# Replacing side chains in a minibinder for an acyl carrier protein

The surface this binder covers is a patchwork of acidic and greasy side chains, spread over short helices and a connecting loop. It belongs to an acyl carrier protein from Streptomycetaceae, and the binder is a helical miniprotein of 66 residues. All structures and changes in binding here are computed, not measured.

Target: MSTSTAEEGLVRRIAELLREVVGEDRAWLDAVGPDTRVDGELLVESHELASWNLALRHHYGDQVDLVAHVAGLDIDQIIELTVGDVAAHVTARREDGEDGATAAAAGPAGATSPTRSAGPTGSGV

Starting binder: SRREARRIMNPVLYELVRRVGGNYYTARPIMSPPFMERYERGLSPEEAAEEAAEEAAEVIRALLAA

Here is the predicted structure of the unmutated complex.
Amino acid sequence: MSTSTAEEGLVRRIAELLREVVGEDRAWLDAVGPDTRVDGELLVESHELASWNLALRHHYGDQVDLVAHVAGLDIDQIIELTVGDVAAHVTARREDGEDGATAAAAGPAGATSPTRSAGPTGSGV
Amino acid sequence: SRREARRIMNPVLYELVRRVGGNYYTARPIMSPPFMERYERGLSPEEAAEEAAEEAAEVIRALLAA
Repeated sequence: MSTSTAEEGLVRRIAELLREVVGEDRAWLDAVGPDTRVDGELLVESHELASWNLALRHHYGDQVDLVAHVAGLDIDQIIELTVGDVAAHVTARREDGEDGATAAAAGPAGATSPTRSAGPTGSGV
Repeated sequence: SRREARRIMNPVLYELVRRVGGNYYTARPIMSPPFMERYERGLSPEEAAEEAAEEAAEVIRALLAA
């Protein structure tokens, strides 16, 4: 299975949900990628995170709880948290709800950070 | 803009949490009001962030000690 195509589709869908929450436009959405940092680059507010969490739970199931996930992260993990990491969280929680009994330790399915590319060039212009 | 001013506040907030401890999502709403007050009063975002971080550190340490 090609991880880039399936994950890029999920990344785009969850970014679209965020775009609606933060009230941004398509140019903003087109600049968001799997390496884009949620806090440091997109500057997501606490109430926006809560709204995004509700949207994710409605679309992907109540076992998805991004707010609970980030509450357990330390500061370094929050700084490094990307949209791709959120997509990996969604995938992992959906798999627990659907395939939990059959999962041997799954491979590095989306839990691995992307390569050393620091995300987009940091300009949304 | 106020969102762009937060872009300067955030690195100071990250260092505050590293130094003092506690939860980032608890610390952010403690620092943001004193930051915005100083920014609106005319301090540069850098000065506003530094002063707000000192004030927030006292509050956070008190909360963690309780």

At the outset, the binder's first two helices lie against the target's Asp39, the stretch from Leu43 to Leu49, and a hydrophobic patch containing Ile75, Ile78 and Ile79. Each variant is compared with the parent sequence, meaning the best design so far.

## 1. R7L, Y14L and N23G

Together, R7L, Y14L and N23G appear to compromise predicted binding severely. In the parent, the binder's Arg7 rests on the target's Leu43, Tyr14 hydrogen-bonds to Asp39 while covering Ile75 and Ile79, and Asn23 bonds to the Ala71 backbone. Neither leucine nor glycine has a side chain that can make those bonds. The variant has no reliable pose, and no single replacement can be blamed.

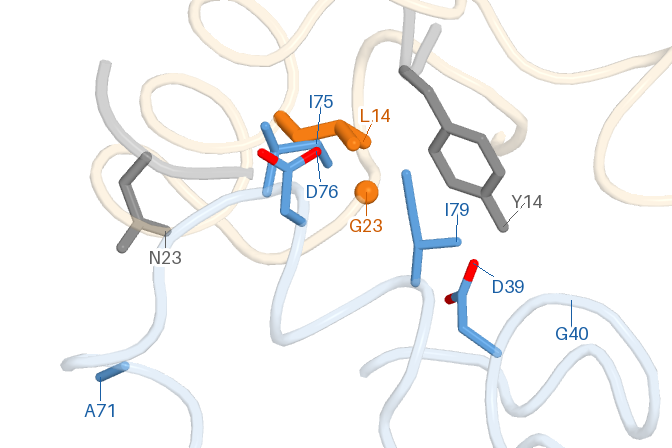
Y14L and N23G laid onto the parent's pose near Asp39, Ala71 and Ile75, with old side chains gray, new ones orange and target residues blue. The close-ups each come from a single predicted structure, whose polar contacts are dashed; the text follows the consensus of the predictions, so the two can differ.

## 2. Y14D

For Y14D alone, the prediction is much worse binding. The binder's first helix loses the ring covering the target's Ile75 and Ile79 and gains a negative charge near Asp39. No convincing complex emerges, plausibly because both packing and charge are mismatched.

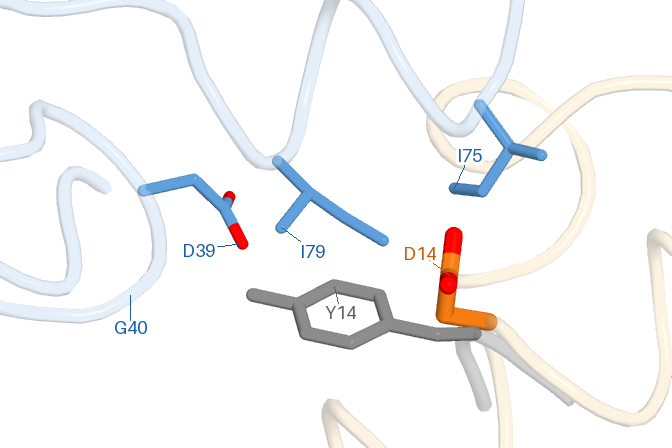
Y14D laid onto the parent's pose beside the target's Asp39, Ile75 and Ile79.

## 3. Y14R

If the binder carries Y14R, its complex is expected to form less readily. Arginine could in principle pair with the target's Asp39, yet its placement is uncertain. A complementary charge apparently cannot make up for tyrosine's flat ring against the isoleucines.

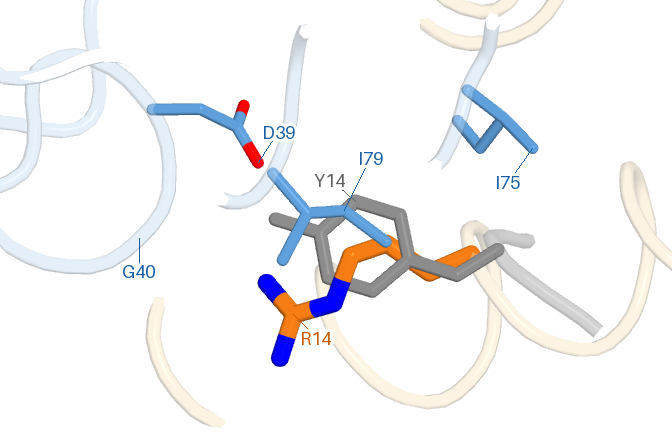
Y14R with the target's Asp39, Ile75 and Ile79.

## 4. N10T, Y14V and Y24K

Combining N10T, Y14V and Y24K greatly weakens modelled binding, leaving no dependable pose. The binder's Asn10 only grazes the target's Asp39 and Leu43, but Tyr24, on the second helix, bonds to Asp39 and packs against it, Ile75 and Ile78. Removing both tyrosines probably strips much of the cover from that patch.

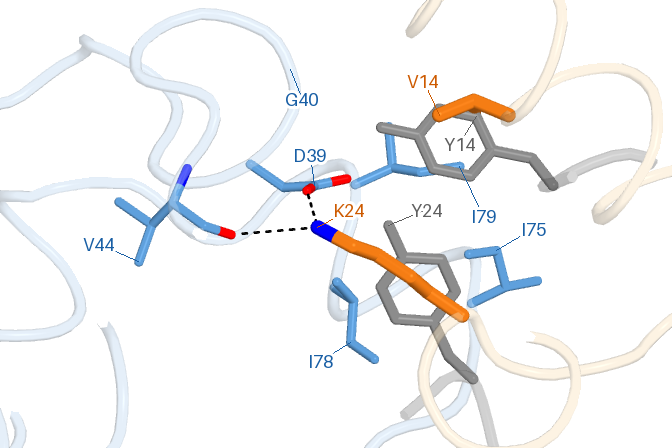
Y24K and Y14V near the target's Asp39, Ile75, Ile78 and Ile79.

## 5. Y14I, Y24N and R28Y

With Y14I, Y24N and R28Y present, the binder's hold is predicted to loosen. Both tyrosines go again, along with Arg28's salt bridge to the target's Asp39 and its bond to the Val44 backbone. The docking is too uncertain to show whether the new side chains recover anything.

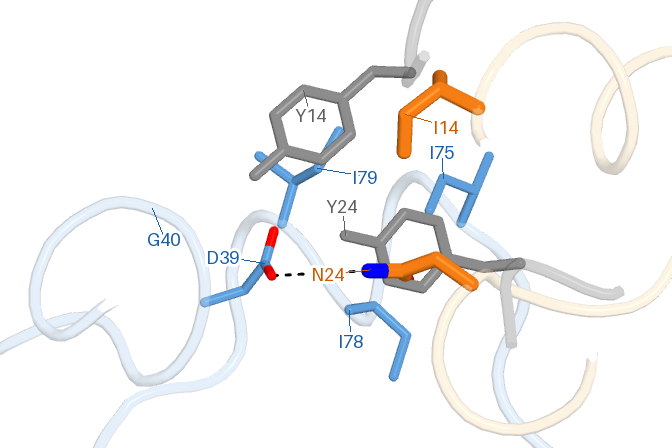
Y24N and Y14I near the target's Asp39, Ile75, Ile78 and Ile79.

## 6. R7I, R18S and Y24W

The variant with R7I, R18S and Y24W is computed to bind far less strongly than the parent, and finds no settled position. Isoleucine changes the shape facing the target's Leu43, and serine gives up Arg18's salt bridge to Asp76. Tryptophan stays aromatic but lacks the hydroxyl Tyr24 offers Asp39. Any of these could contribute.

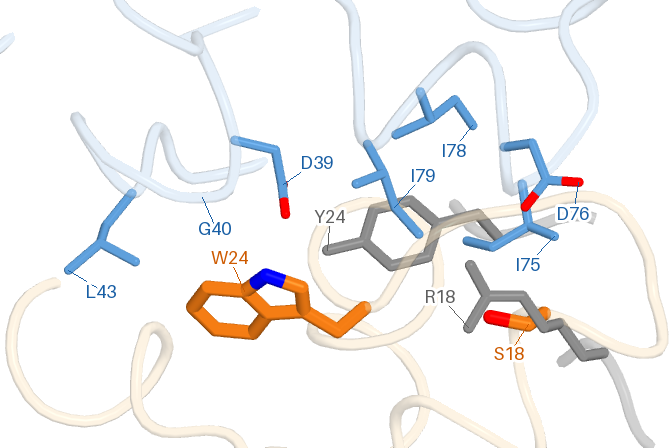
Y24W and R18S laid onto the parent's pose near the target's Asp39, Ile75 and Asp76.

## 7. P11R, R28F and S32Y

In the model, P11R, R28F and S32Y appear to cost a great deal of binding. The binder's Pro11 and Ser32 have no steady contacts, while phenylalanine cannot reproduce Arg28's bonds to the target's Asp39 and Val44. Without a trustworthy pose, lost bonds cannot be separated from added bulk.

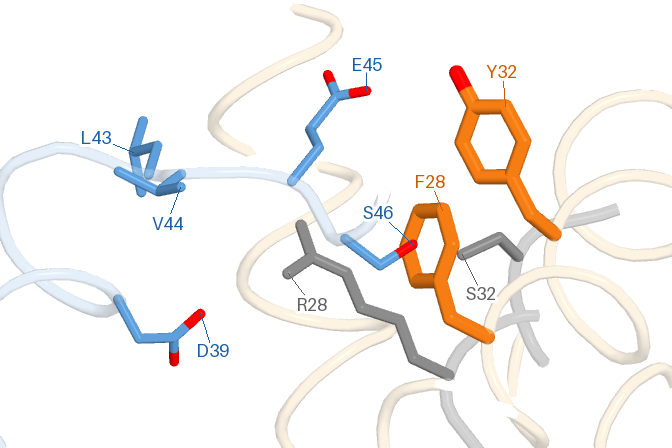
R28F and S32Y near the target's Asp39 and residues Leu43 to Ser46.

## 8. Y24H

For Y24H, the computed call is worse binding, with an unresolved pose. Histidine keeps a ring, but a smaller, more polar one. It may be too short to reach the target's Asp39 while covering Ile75 and Ile78, as tyrosine does.

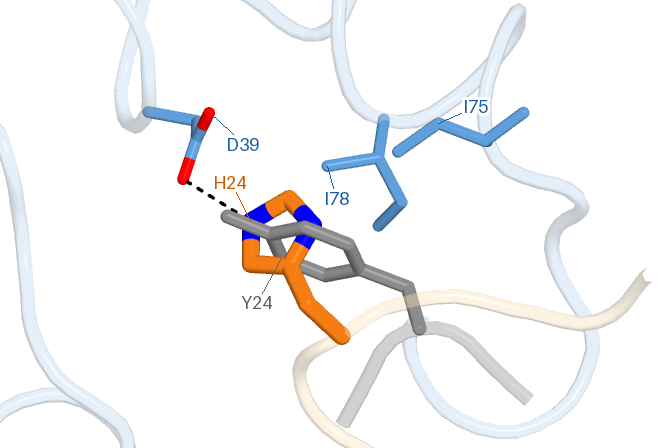
Y24H with the target's Asp39, Ile75 and Ile78.

## 9. S1P, A5R and Y14R

Given S1P, A5R and Y14R, the complex is expected to form much less readily, and its geometry is unclear. Tyr14's contacts with the target's Asp39 and isoleucines are again sacrificed. The binder's Ser1 and Ala5 make no lasting contacts, so the interface does not explain why this fares worse than Y14R alone.

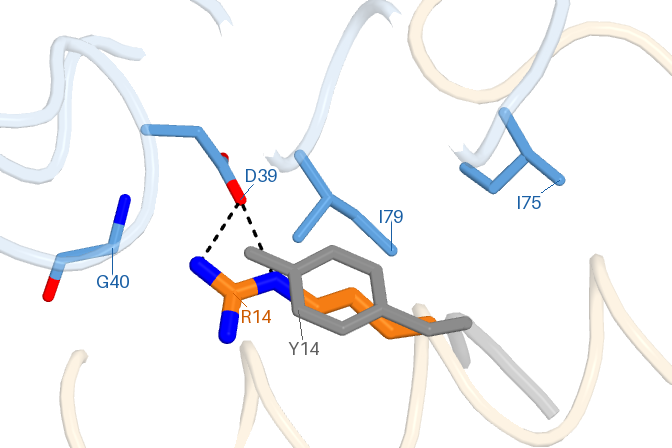
Y14R in this variant, near the target's Asp39, Ile75 and Ile79.

## 10. R7K, Y14H and Y25Q

The set R7K, Y14H and Y25Q weakens predicted binding. It alters the binder's contact with the target's Leu43, shrinks the ring at position 14, and removes Tyr25's ring from Leu49, Val70 and Ile78. Reduced hydrophobic packing is a likely cause, though no firm pose confirms it.

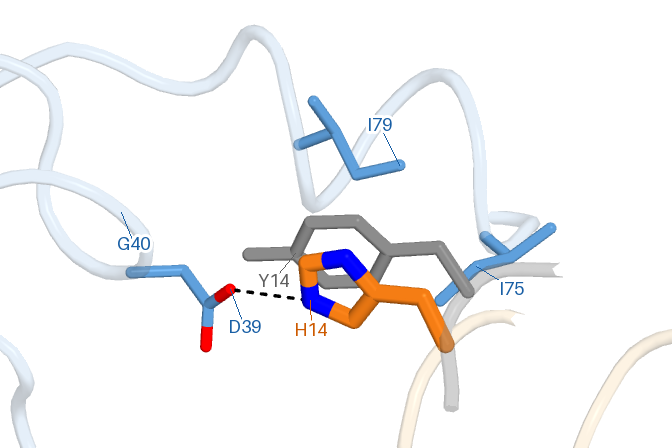
Y14H beside the target's Asp39, Ile75 and Ile79.

## 11. R28I

With R28I in place, the binder's hold is predicted to tighten greatly. Isoleucine gives up Arg28's bonds and merely brushes the target's Asp39 and Val44 to Ser46. Elsewhere, the binder's Arg6 gains a salt bridge to Asp39 and packing on Leu43, while Arg3 pairs with the target's Glu24.

The long, charged Arg28 may have been keeping the first helix from a better fit, so even a salt bridge can be worth surrendering. This variant becomes the parent sequence.

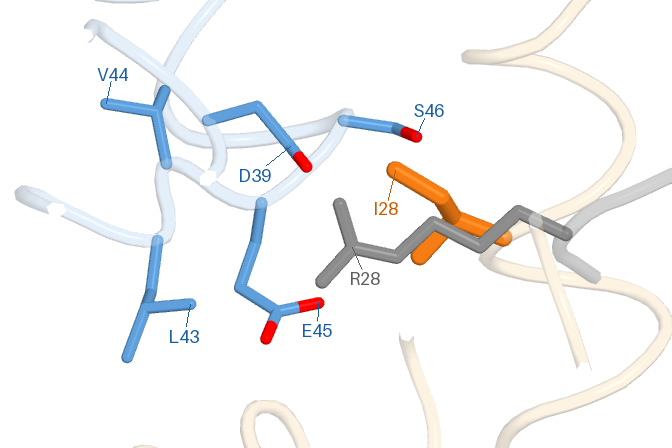
R28I beside the target's Asp39 and residues Leu43 to Ser46.

## 12. R7Y, N10F and P29F

The R7Y, N10F and P29F variant is modelled as binding far less strongly than its parent, with no credible pose. In that parent, the binder's Arg7 lies on the target's Leu43, Asn10 now hydrogen-bonds to Asp39, and Pro29 touches Ser46. Three large rings may crowd these sites, and phenylalanine cannot bond as Asn10 does.

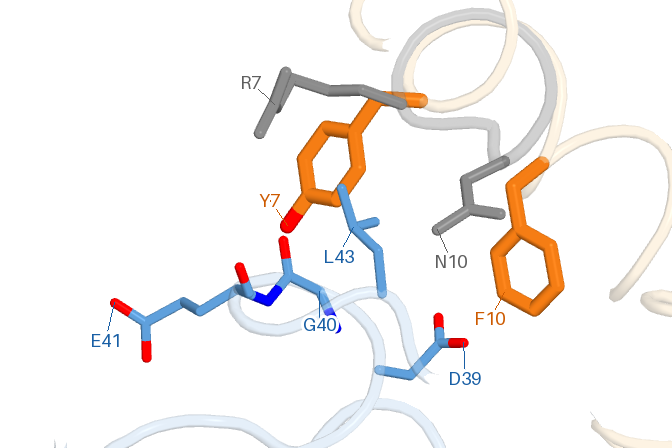
N10F and R7Y laid onto the parent's pose near the target's Asp39 and Leu43.

## 13. Y24K

On its own, Y24K appears to damage computed binding badly, and the docking becomes unreliable. Lysine's charge suits the target's Asp39, but its slender chain is probably a poor substitute for a ring against Ile75 and Ile78.

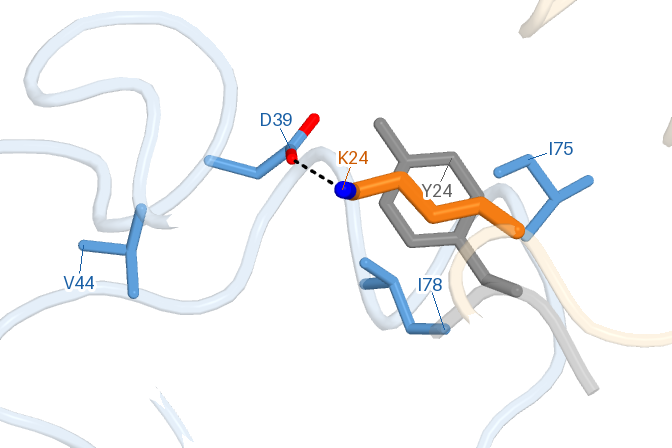
Y24K with the target's Asp39, Ile75 and Ile78.

## 14. Y14R

For Y14R in the Ile28 parent, the forecast is much worse binding, again without a clear pose. The improvement at position 28 seemingly leaves the binder still dependent on Tyr14, which serves the target's Asp39, Ile75 and Ile79 at once.

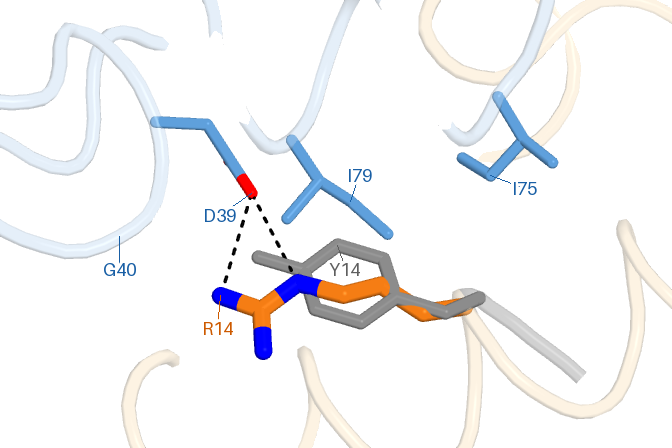
Y14R near the target's Asp39, Ile75 and Ile79.

## 15. I8T, A27S and I28Q

If the binder takes on I8T, A27S and I28Q, the complex should form far less readily, by prediction, and no pose is well supported. Its Ile8 and Ala27 have no steady target contacts, and Ile28 only skims the Val44 region. Contacts explain little here, though the added polarity might disturb the binder's own packing.

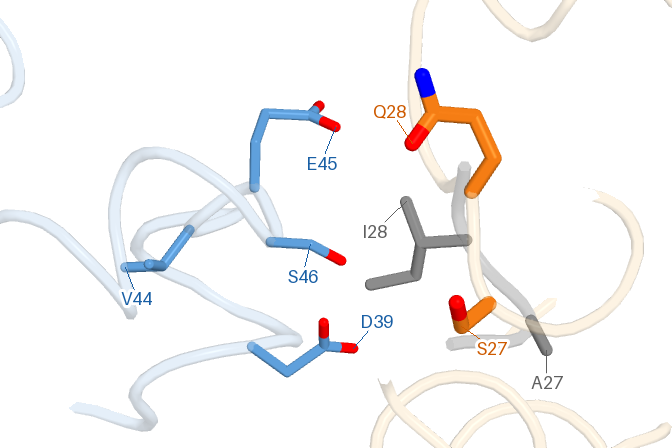
I28Q and A27S laid onto the parent's pose near the target's Asp39, Val44 and Ser46.

## 16. N10R, I28Q and A66Q

The combination N10R, I28Q and A66Q strengthens predicted binding. The binder's Arg10 turns Asn10's hydrogen bond to the target's Asp39 into a salt bridge and packs on Asp39 and Leu43. Gln28 goes beyond isoleucine's light touch, bonding to the Val44 and Ser46 backbone and resting on Glu45. Position 66 still makes no regular contact.

Meanwhile, the binder's Arg6 lets go of Asp39, Leu43 and Val44, suggesting that Arg10 takes over its role. Credit cannot be divided, especially as I28Q also featured in the previous variant. All three replacements carry forward.

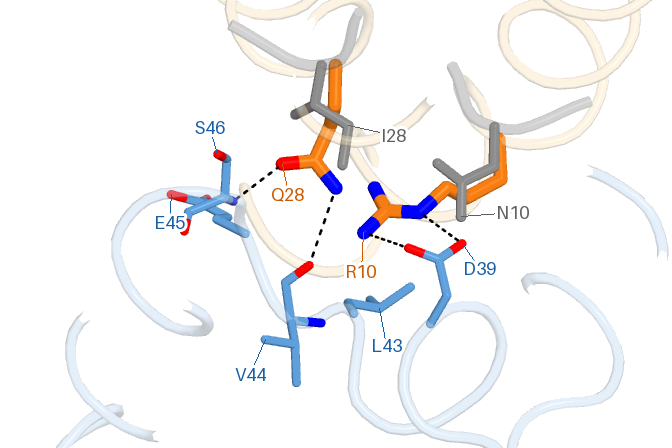
I28Q and N10R with the target's Asp39 and residues Leu43 to Ser46.

## 17. P29G

Once P29G is introduced, the hold is expected to tighten. The binder's Pro29 packs against the target's Ser46, which glycine hardly touches. Arg10 gains a hydrogen bond to the Val44 backbone, while Tyr25 loses a backbone bond to Ser46. Removing the rigid proline may let the helices settle differently. This becomes the parent sequence.

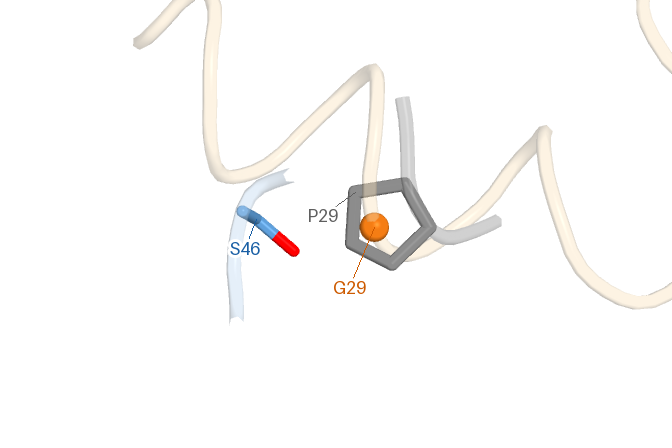
P29G beside the target's Ser46.

## 18. R6A

The R6A variant is predicted to bind about as strongly as the parent. The binder's Arg6 loses its salt bridge to the target's Glu45, and alanine just grazes Leu43. That bridge seems to add little, as is common for charge pairs exposed to water. The parent keeps Arg6.

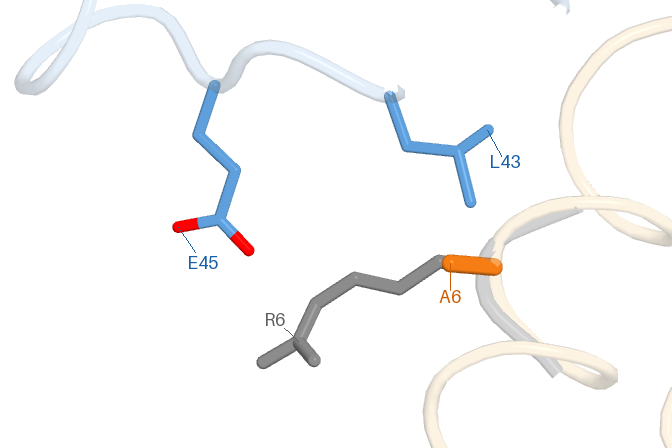
R6A near the target's Leu43 and Glu45.

## 19. R10K

According to the model, R10K compromises binding severely. Lysine keeps the salt bridge and packing with the target's Asp39, but loses arginine's packing on Leu43 and its bonds to the Leu43 and Val44 backbone. The binder's Val17 also leaves Ile75, and Gln28 loses a bond to Asp39. Charge alone appears insufficient: arginine's broad guanidinium group can engage several partners together. Arg10 stays.

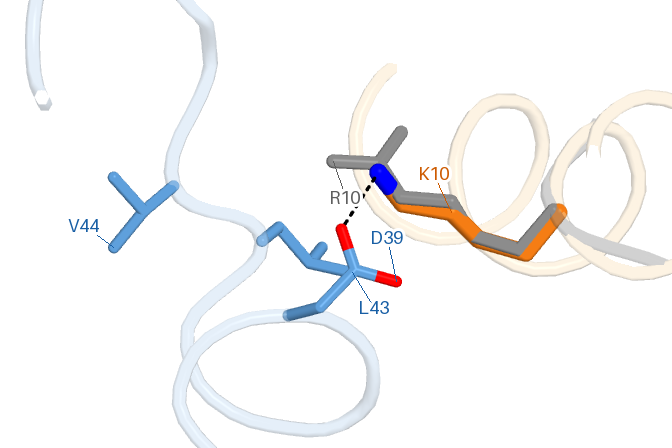
R10K with the target's Asp39, Leu43 and Val44.

## What this target wants from a binder

The best design is variant 17, which differs from the start by N10R, R28Q, P29G and A66Q. It has a confidently modelled interface and far better predicted binding.

Final binder: SRREARRIMRPVLYELVRRVGGNYYTAQGIMSPPFMERYERGLSPEEAAEEAAEEAAEVIRALLAQ

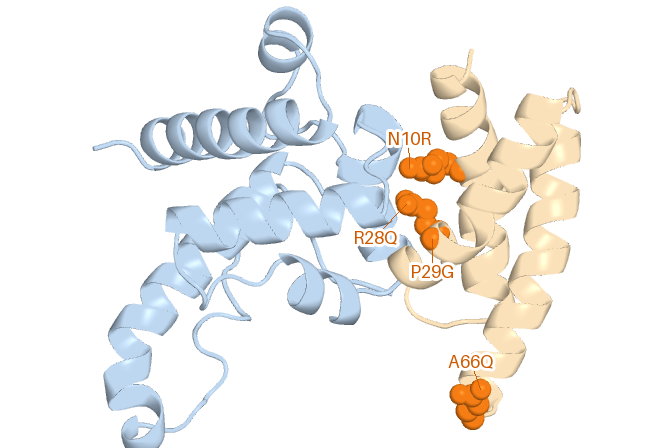
The final complex, with the target pale blue, the binder pale orange and side chains that differ from the start as orange spheres.

The predictions favor surrounding the target's Asp39 with side chains that also grip its neighbors. Tyrosines at binder positions 14 and 24 bond to it while covering the isoleucine patch, and every variant replacing either ranks lower. Arginine at 10 links Asp39 to the Leu43 and Val44 backbone. Neutral glutamine at 28 bonds to Asp39, Val44 and Ser46, and glycine is preferred to proline at 29.

Around this core, the binder's Tyr25 covers Ser46, Leu49 and Val70, Val17 and Arg18 rest on Ile75, Arg18 pairs with Asp76, and Arg3 and Arg7 lie on Leu43. None of these is tested alone, whereas Arg6 is and looks dispensable.

The predictions argue against trading either central tyrosine for a charged or smaller side chain, using lysine at 10, or keeping the starting arginine at 28 just for its salt bridge. Although this surface is acidic, adding positive charge seems to help only where the side chain also fits.